# A minibinder against a Bacteroidota four-helix bundle

The starting design is a helical, 91-residue minibinder that lays its third helix across its target, a four-helix bundle protein from Bacteroidota.

Target sequence: MEERSVIKSFRDLEVYQFSFEAAMQIFQMTRNFPKDEMYSLTSQIVRSSRSVPANISEGWAKRKFEGVFKQHLIHALGSCAETTTWLDFAQACEYLENESFEKNRENYKRIGMMLNKLHKRWQSF

Starting binder: DEESSEEFSEYEQETIAQLAEAFDGGDDKLFKKIIKKAIKELGLDDLESRFDRFQLMLIKADDIDDKTRKKMWKKIKKLLKEIEEEEEEED

This is the structural model for those sequences.
């Protein structure tokens, strides 16, 4: 029996995989931020971006409880909005090339859309 | 890897399209047959994995309006329980 058709863990979820990859792109982006931001903007955007897949994984583990799962999806959406706020600051501070800014903004727009669908359409058994 | 993921996604999309067509046509026997085929082809061996997979496939189907999506999901849940009960009786 092929294992790829079975969701064995949250790691098999498309939204988890994409949000994890998006967070890694944020991490790589921040390597060019000034050292002065190490404990401020850099730490904030790395934390918020990683909070997205973290909330997805926690919510998935609890998905039999619809309200609990959806609450974690709301927290993940909040972390998406927080991450875009930090991207706006990074752009305003001129830490980012336009291409990098736009790509990361589009990533978080797409993650938000996936999370909204899941939040709207999920029904626990 | 990625190639396998794309092939899996295509099968899921086709399965939901076939379910929607059978649902719209009121063909309950075909609807159940499609579900049984997908369970076998996707290797879904317990009720939880079947609920997860079918619900995720249906959630991704943007071409289905929300009212129809809810009705289809209710029907799928009922049939998944029936199929599991039939399998337990065979064992």
């Amino acid at each position: 029996m092929e294992e790829r058709s079975v969701i064995k863990s949250f790691r098999d979820l498309e939204v988890y995989q994409f949000s994890f990859e998006a967070a890694m792109q944020i991490f790589q982006m921040t390597r060019n931020f000034p050292k002065d931001e190490m404990y401020s903007l850099t730490s904030q955007i790395v934390r918020s971006s990683r909070s997205v897949p973290a909330n997805i994984s926690e919510g998935w583990a609890k998905r039999k409880f619809e309200g609990v799962f959806k609450q974690h999806l709301i927290h993940a959406l909040g972390s998406c909005a927080e991450t875009t706020t930090w991207l706006d600051f990074a752009q305003a501070c001129e830490y980012l090339e336009n291409e990098s800014f736009e790509k990361n903004r589009e990533n978080y727009k797409r993650i938000g859309m996936m999370l909204n669908k899941l939040h709207k359409r999920w029904q626990s058994f | 890897d990625e190639e396998s993921s794309e092939e899996f996604s295509e099968y899921e999309q086709e399965t939901i399209a076939q379910l929607a067509e059978a649902f719209d046509g009121g063909d309950d026997k075909l609807f159940k047959k499609i579900i049984k085929k997908a369970i076998k082809e996707l290797g879904l061996d317990d009720l939880e994995s079947r609920f997860d997979r079918f619900q995720l496939m249906l959630i991704k189907a943007d071409d289905i309006d929300d009212k129809t999506r809810k009705k289809m999901w209710k029907k799928i849940k009922k049939l998944l329980k029936e199929i599991e009960e039939e399998e337990e009786e065979e064992d």

All structures here are computed, and each change's effect is inferred from a predicted interface rather than measured.

Binder Leu56 and Ile59 cover a hydrophobic patch formed by target Ile7, Leu13, Leu118 and Trp122. Around it, binder Glu48 and Asp52 form salt bridges with target Arg63, binder Asp62 with target Lys117 and Arg121, and binder Asp66 with target Lys120. Binder helices 3 and 4 also meet the target's tail, Trp122 to Phe125.

Each trial is compared with the parent sequence, the best design so far. Its changes carry forward only if it scores above that parent.

## The target's tail

Trial 1, Q55M with W73H, scores above the starting design and becomes the parent sequence. Binder Met55 stays against target Trp122 but gives up glutamine's hydrogen bond to the target Gln123 backbone. Binder His73 hydrogen-bonds to both backbone and side chain of Gln123, where tryptophan only packed. The pair may divide polar and nonpolar work better, but neither change is isolated.

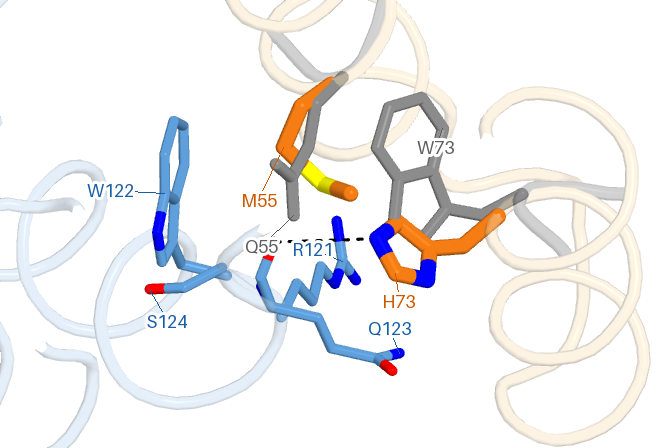
Q55M and W73H beside target Trp122 and Gln123, with old side chains gray, new ones orange and target residues blue. These views use one predicted model apiece and draw its polar contacts as dashes; the description keeps to bonds found in a majority of the models.

In trial 2, K70D scores level with the parent sequence. On binder helix 4, aspartate hydrogen-bonds to target Gln123, which lysine only grazed. Binder Leu44 meanwhile loses target Val6, perhaps offsetting the gain.

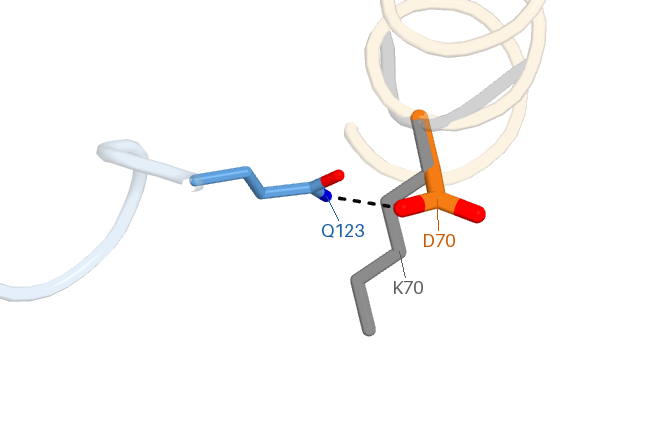
K70D beside target Gln123.

Trial 3 combines K40I, L47K, F51Y and K77R and is disfavored by the calculation. Binder positions 47 and 81 lose target Phe125, and binder Tyr51 keeps Phe125 but loses target Ser124. Binder Arg77 preserves lysine's contacts, while position 40 stays off the interface. Thinner packing around the tail is a plausible cause.

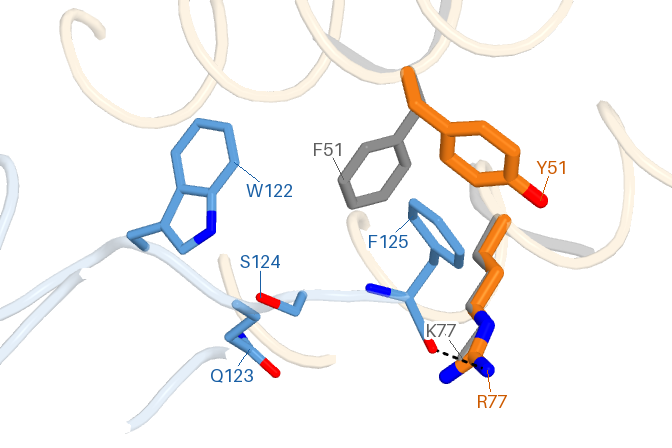
F51Y and K77R along target Trp122 to Phe125.

## Helix 3 and its surroundings

K60R, in trial 4, leaves the score about unchanged. The pose shifts, but either positive side chain forms a salt bridge with target Glu14.

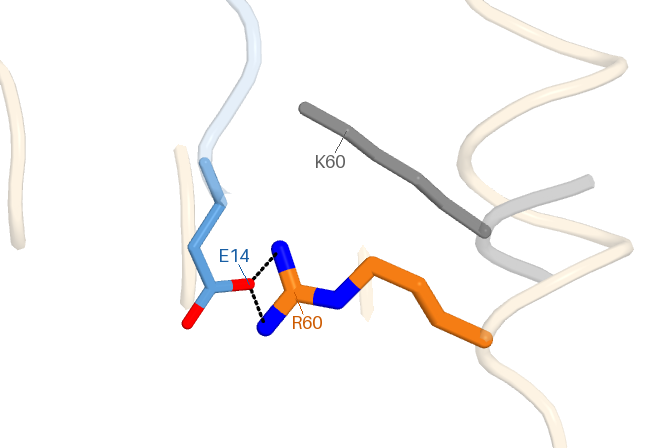
K60R beside target Glu14.

Trial 5 makes R53N, which scores above the parent sequence and is kept. Arginine merely rested on target Ile7, whereas binder Asn53 touches target Val6 too and hydrogen-bonds to the Ile7 backbone. A short amide seems well suited to this exposed main chain, even though binder Ile59 loses target Leu118.

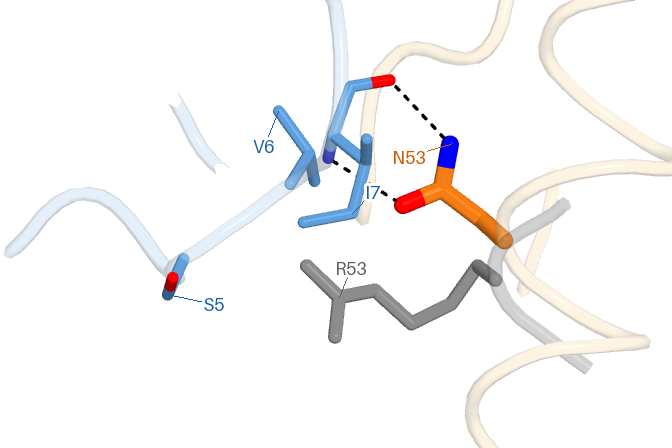
R53N beside target Ser5, Val6 and Ile7.

Together, E6K, Y11I, L47P and I59V make little difference in trial 6. The smaller binder Val59 retains isoleucine's contacts and adds target Leu118. Binder position 6 leaves target Met114 and the like-charged Glu14, binder Pro47 loses target Phe125, and position 11 has no lasting contact either way. Gains and losses may cancel.

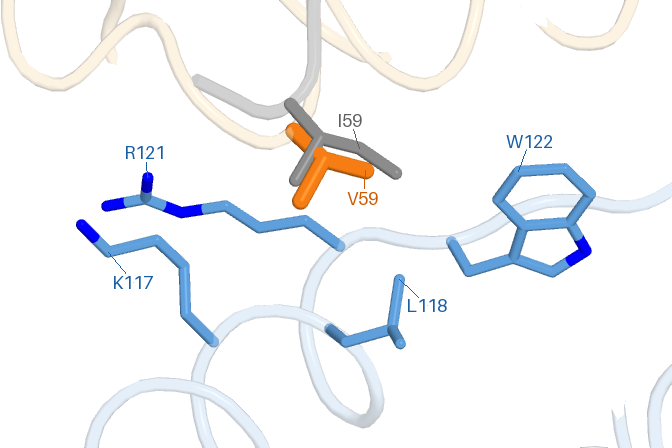
I59V among target Lys117, Leu118, Arg121 and Trp122.

Trial 7, Q13K, roughly ties with the parent sequence. Neither side chain at this helix 1 position engages the target steadily, although binder Ile59 regains target Leu118.

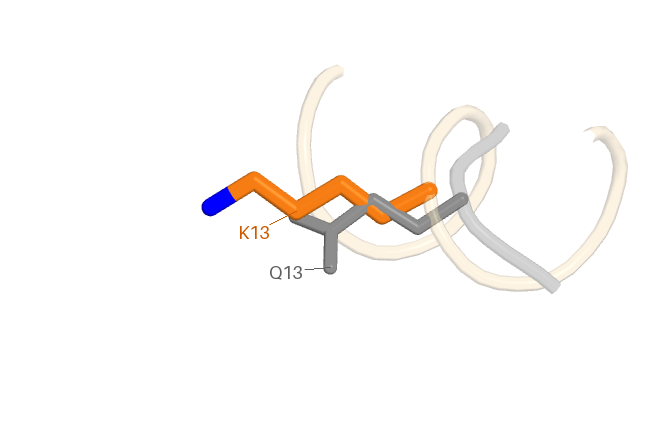
Q13K, with no target residue near enough to draw.

Trial 8 brings Y11I, E12R, L42F and N53L and scores far below the parent sequence. No reliable pose emerges, so the new contacts are unknown. Leucine cannot make binder Asn53's side-chain hydrogen bond, and phenylalanine might crowd target Val6 where binder Leu42 sat. Binder positions 11 and 12 had little or no contact, but no single change can be blamed.

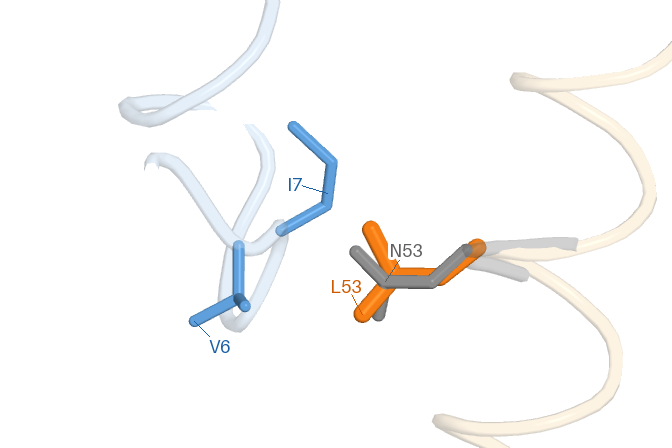
N53L near target Val6 and Ile7, with the variant laid onto the earlier design's pose.

The calculation is indifferent to E6M in trial 9. Methionine removes a negative charge near target Glu14 but also loses contact with target Met114, suggesting that binder position 6 contributes little overall.

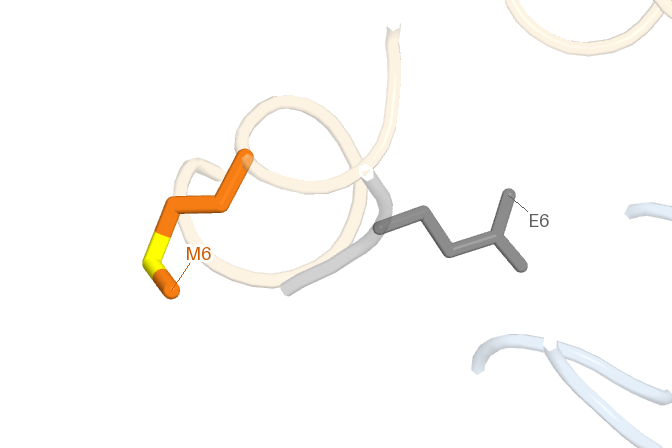
E6M, with the old binder laid onto the new pose and no target residue near enough to draw.

## The hydrophobic patch and its rim

In trial 10, E6N, L44Y, M55W and D66Q are strongly disfavored. Neutral binder Gln66 loses the salt bridge to target Lys120. Binder Trp55 adds contacts with the target's tail, yet binder Leu56 loses target Trp122, and binder Leu47 and Phe51 also shed tail contacts. Binder Tyr44 still meets target Val6, while position 6 disengages. Lost charge pairing and excess bulk are both plausible causes.

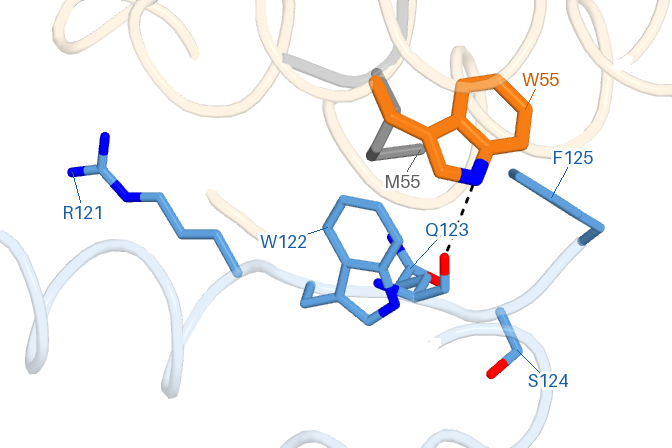
M55W against target Arg121 to Phe125.

Trial 11, with F51Q, L56M, I59V and K60R, is favored, and all four changes carry forward. Flexible binder Met56 keeps target Ile7, Leu13, Trp60 and Trp122 and reaches Leu118 as well. Binder Val59 trades target Lys117 for Leu118. Binder Gln51 retains only target Phe125, and position 60 goes from brushing target Glu14 to brushing Arg121. Elsewhere, binder His73 gains a hydrogen bond to the target Ser124 backbone. Better filling of the patch may explain the result, though the credit belongs to the set.

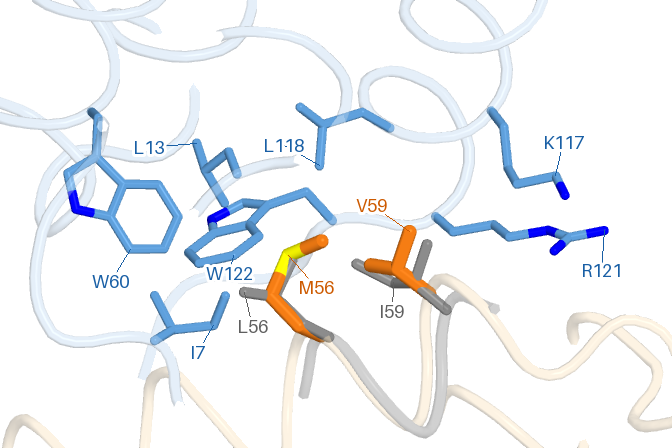
L56M and I59V among target Ile7, Leu13, Trp60, Leu118 and Trp122.

D52M with H73S puts trial 12 far below the parent sequence. Binder Met52 lies against target Lys8, Trp60 and Arg63 but cannot form aspartate's salt bridge. Binder Ser73, apparently too short, loses histidine's hydrogen bonds to the tail backbone, and binder Lys77 loses its own. Added packing does not appear to replace these polar links.

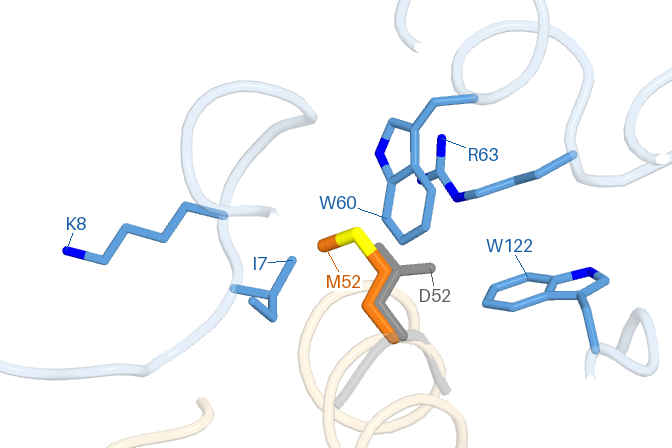
D52M beside target Lys8, Trp60 and Arg63.

Trial 13 introduces K40W, V59D, A61Y and K77T, which the calculation strongly disfavors. The variant cannot be placed with confidence. Binder Asp59 would put a charge against target Leu118 and Trp122, and binder Thr77 may not reach the target Phe125 backbone as lysine did. Binder position 40 had no steady contact and Ala61 only skimmed target Arg121, though bulk at either could also matter.

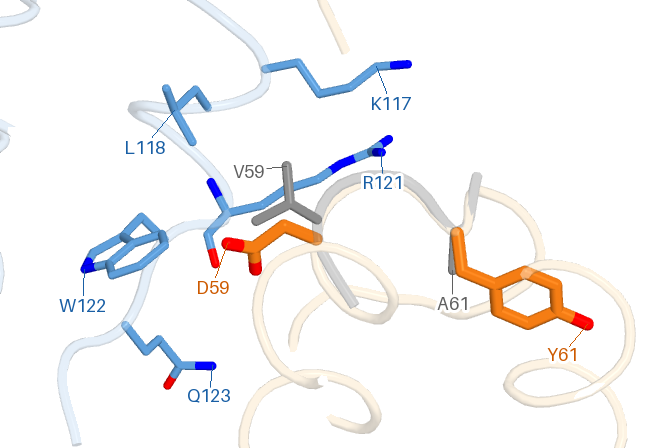
V59D and A61Y near target Leu118, Arg121 and Trp122, with the variant laid onto the earlier design's pose.

## The two ends of the target chain

Trial 14, F8Y with K70D, scores about the same as the parent sequence. The binder's ring at position 8 moves from target Glu3 and Arg4 to Ser5. Binder Asp70 replaces packing against target Gln123 with a hydrogen bond, again without evident benefit.

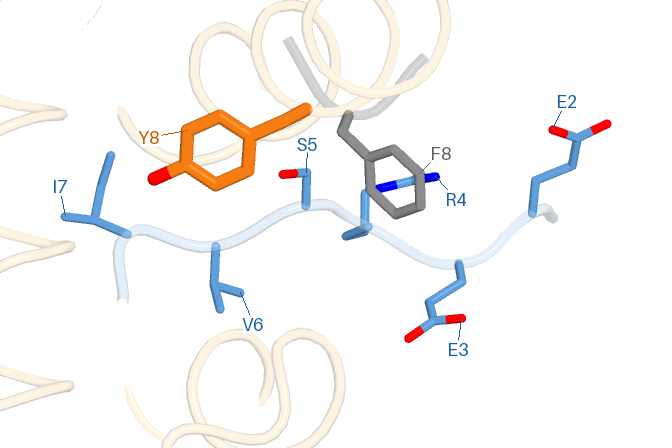
F8Y along target Glu2 to Ile7.

With E41L, N53Y, M55F and D66N, trial 15 falls far below the parent sequence. The pose shifts, binder Tyr53 touches target Ser5 instead of bonding to the Ile7 backbone, and binder Asn66 loses the salt bridge to target Lys120. Both losses echo earlier disfavored changes at these positions. Binder Phe55 keeps target Trp122 and Phe125, but binder His73 and Ile76 stop packing against Phe125. Binder position 41 remains uninvolved.

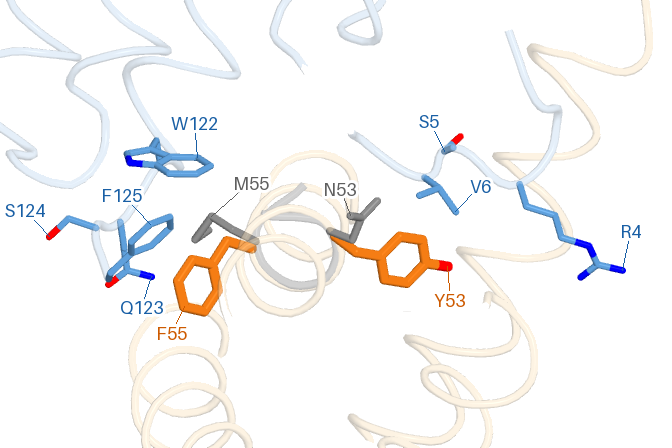
M55F and N53Y near target Ser5, Trp122 and Phe125.

Trial 16 combines F8Y, S9A and K70D, scores above the parent sequence and replaces it. Binder Tyr8 now spans target Arg4, Ser5 and Val6, and binder Asp70 bonds to target Gln123. Binder Asp1 and Ser5 gain hydrogen bonds to target Glu3 and the Arg4 backbone, respectively. Only S9A separates this variant from trial 14, so it tips the balance in this combination. Like the serine before it, Ala9 hardly touches the target, so it may act by steadying or repositioning helix 1.

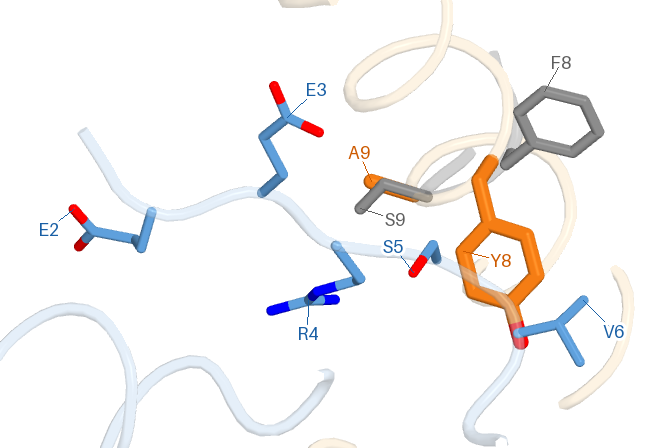
F8Y and S9A along target Glu2 to Val6.

## Charges at the edge

In trial 17, L44R, D62L and R69D score far below the parent sequence. Binder Leu62 still touches target Lys117 and Arg121 but forfeits the salt bridges to both, probably a major cost. Binder Asp69 removes a like-charge pairing with Arg121 yet scarcely reaches it, and binder position 44 remains marginal at target Val6. The pose shifts, and a new salt bridge from binder Asp70 to target Lys120 does not rescue the design.

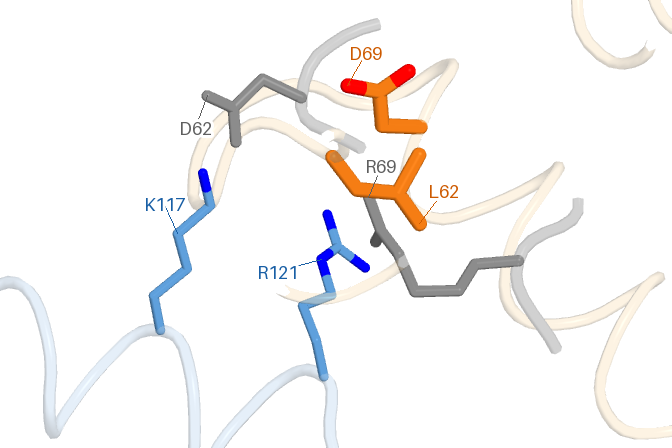
D62L and R69D beside target Lys117 and Arg121.

Trial 18, R60K, is disfavored. Binder Arg60 lies against target Arg4 despite their shared charge, whereas lysine only grazes target Arg121. Binder Glu12 loses its salt bridge to Arg4, and binder Asp1 its bond to target Glu3. Arginine's flat guanidinium group may help position Arg4. The opposite swap was neutral in trial 4, so the preference seems to depend on the surrounding design.

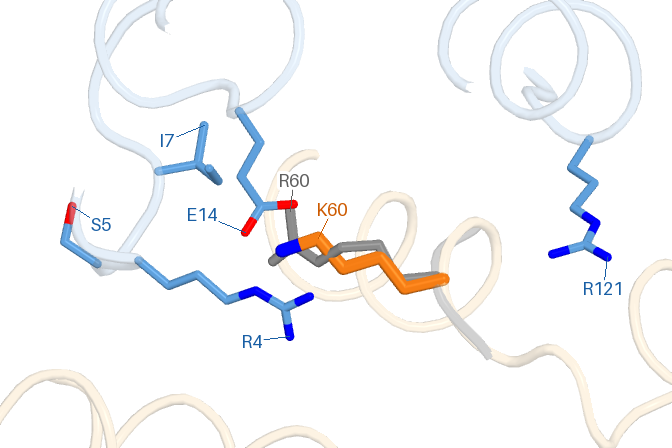
R60K with target Arg4, Glu14 and Arg121.

## The whole interface

The best design comes from trial 16 and scores far above the start, with a confidently predicted interface. It carries F8Y, S9A, F51Q, R53N, Q55M, L56M, I59V, K60R, K70D and W73H.

Final binder: DEESSEEYAEYEQETIAQLAEAFDGGDDKLFKKIIKKAIKELGLDDLESRQDNFMMMLVRADDIDDKTRDKMHKKIKKLLKEIEEEEEEED

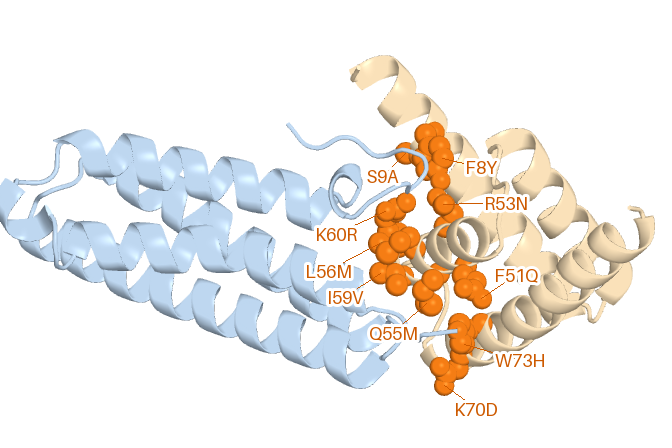
The final complex, with the target pale blue, the binder pale orange and side chains that differ from the start as orange spheres.

The predictions favor moderately sized hydrophobic side chains at binder positions 55, 56 and 59, covering the patch around target Trp122. They favor acids at binder positions 52, 62 and 66, facing target Arg63, Lys117, Lys120 and Arg121. Exposed target backbone is best met by hydrogen-bonding partners: binder Asn53 at target Ile7, and binder His73 and Lys77 along the tail. Binder Tyr8 with Ala9, supported by Glu12 and Arg60, suits the target's N-terminal loop.

The calculation disfavors designs that neutralize those acids, put charge at binder position 59, place aromatics at 55, swap Asn53 for a hydrophobic residue or shorten His73. Those warnings come from combined changes, so they are less certain than the isolated preferences for asparagine over arginine at 53 and, in the final design, arginine over lysine at 60.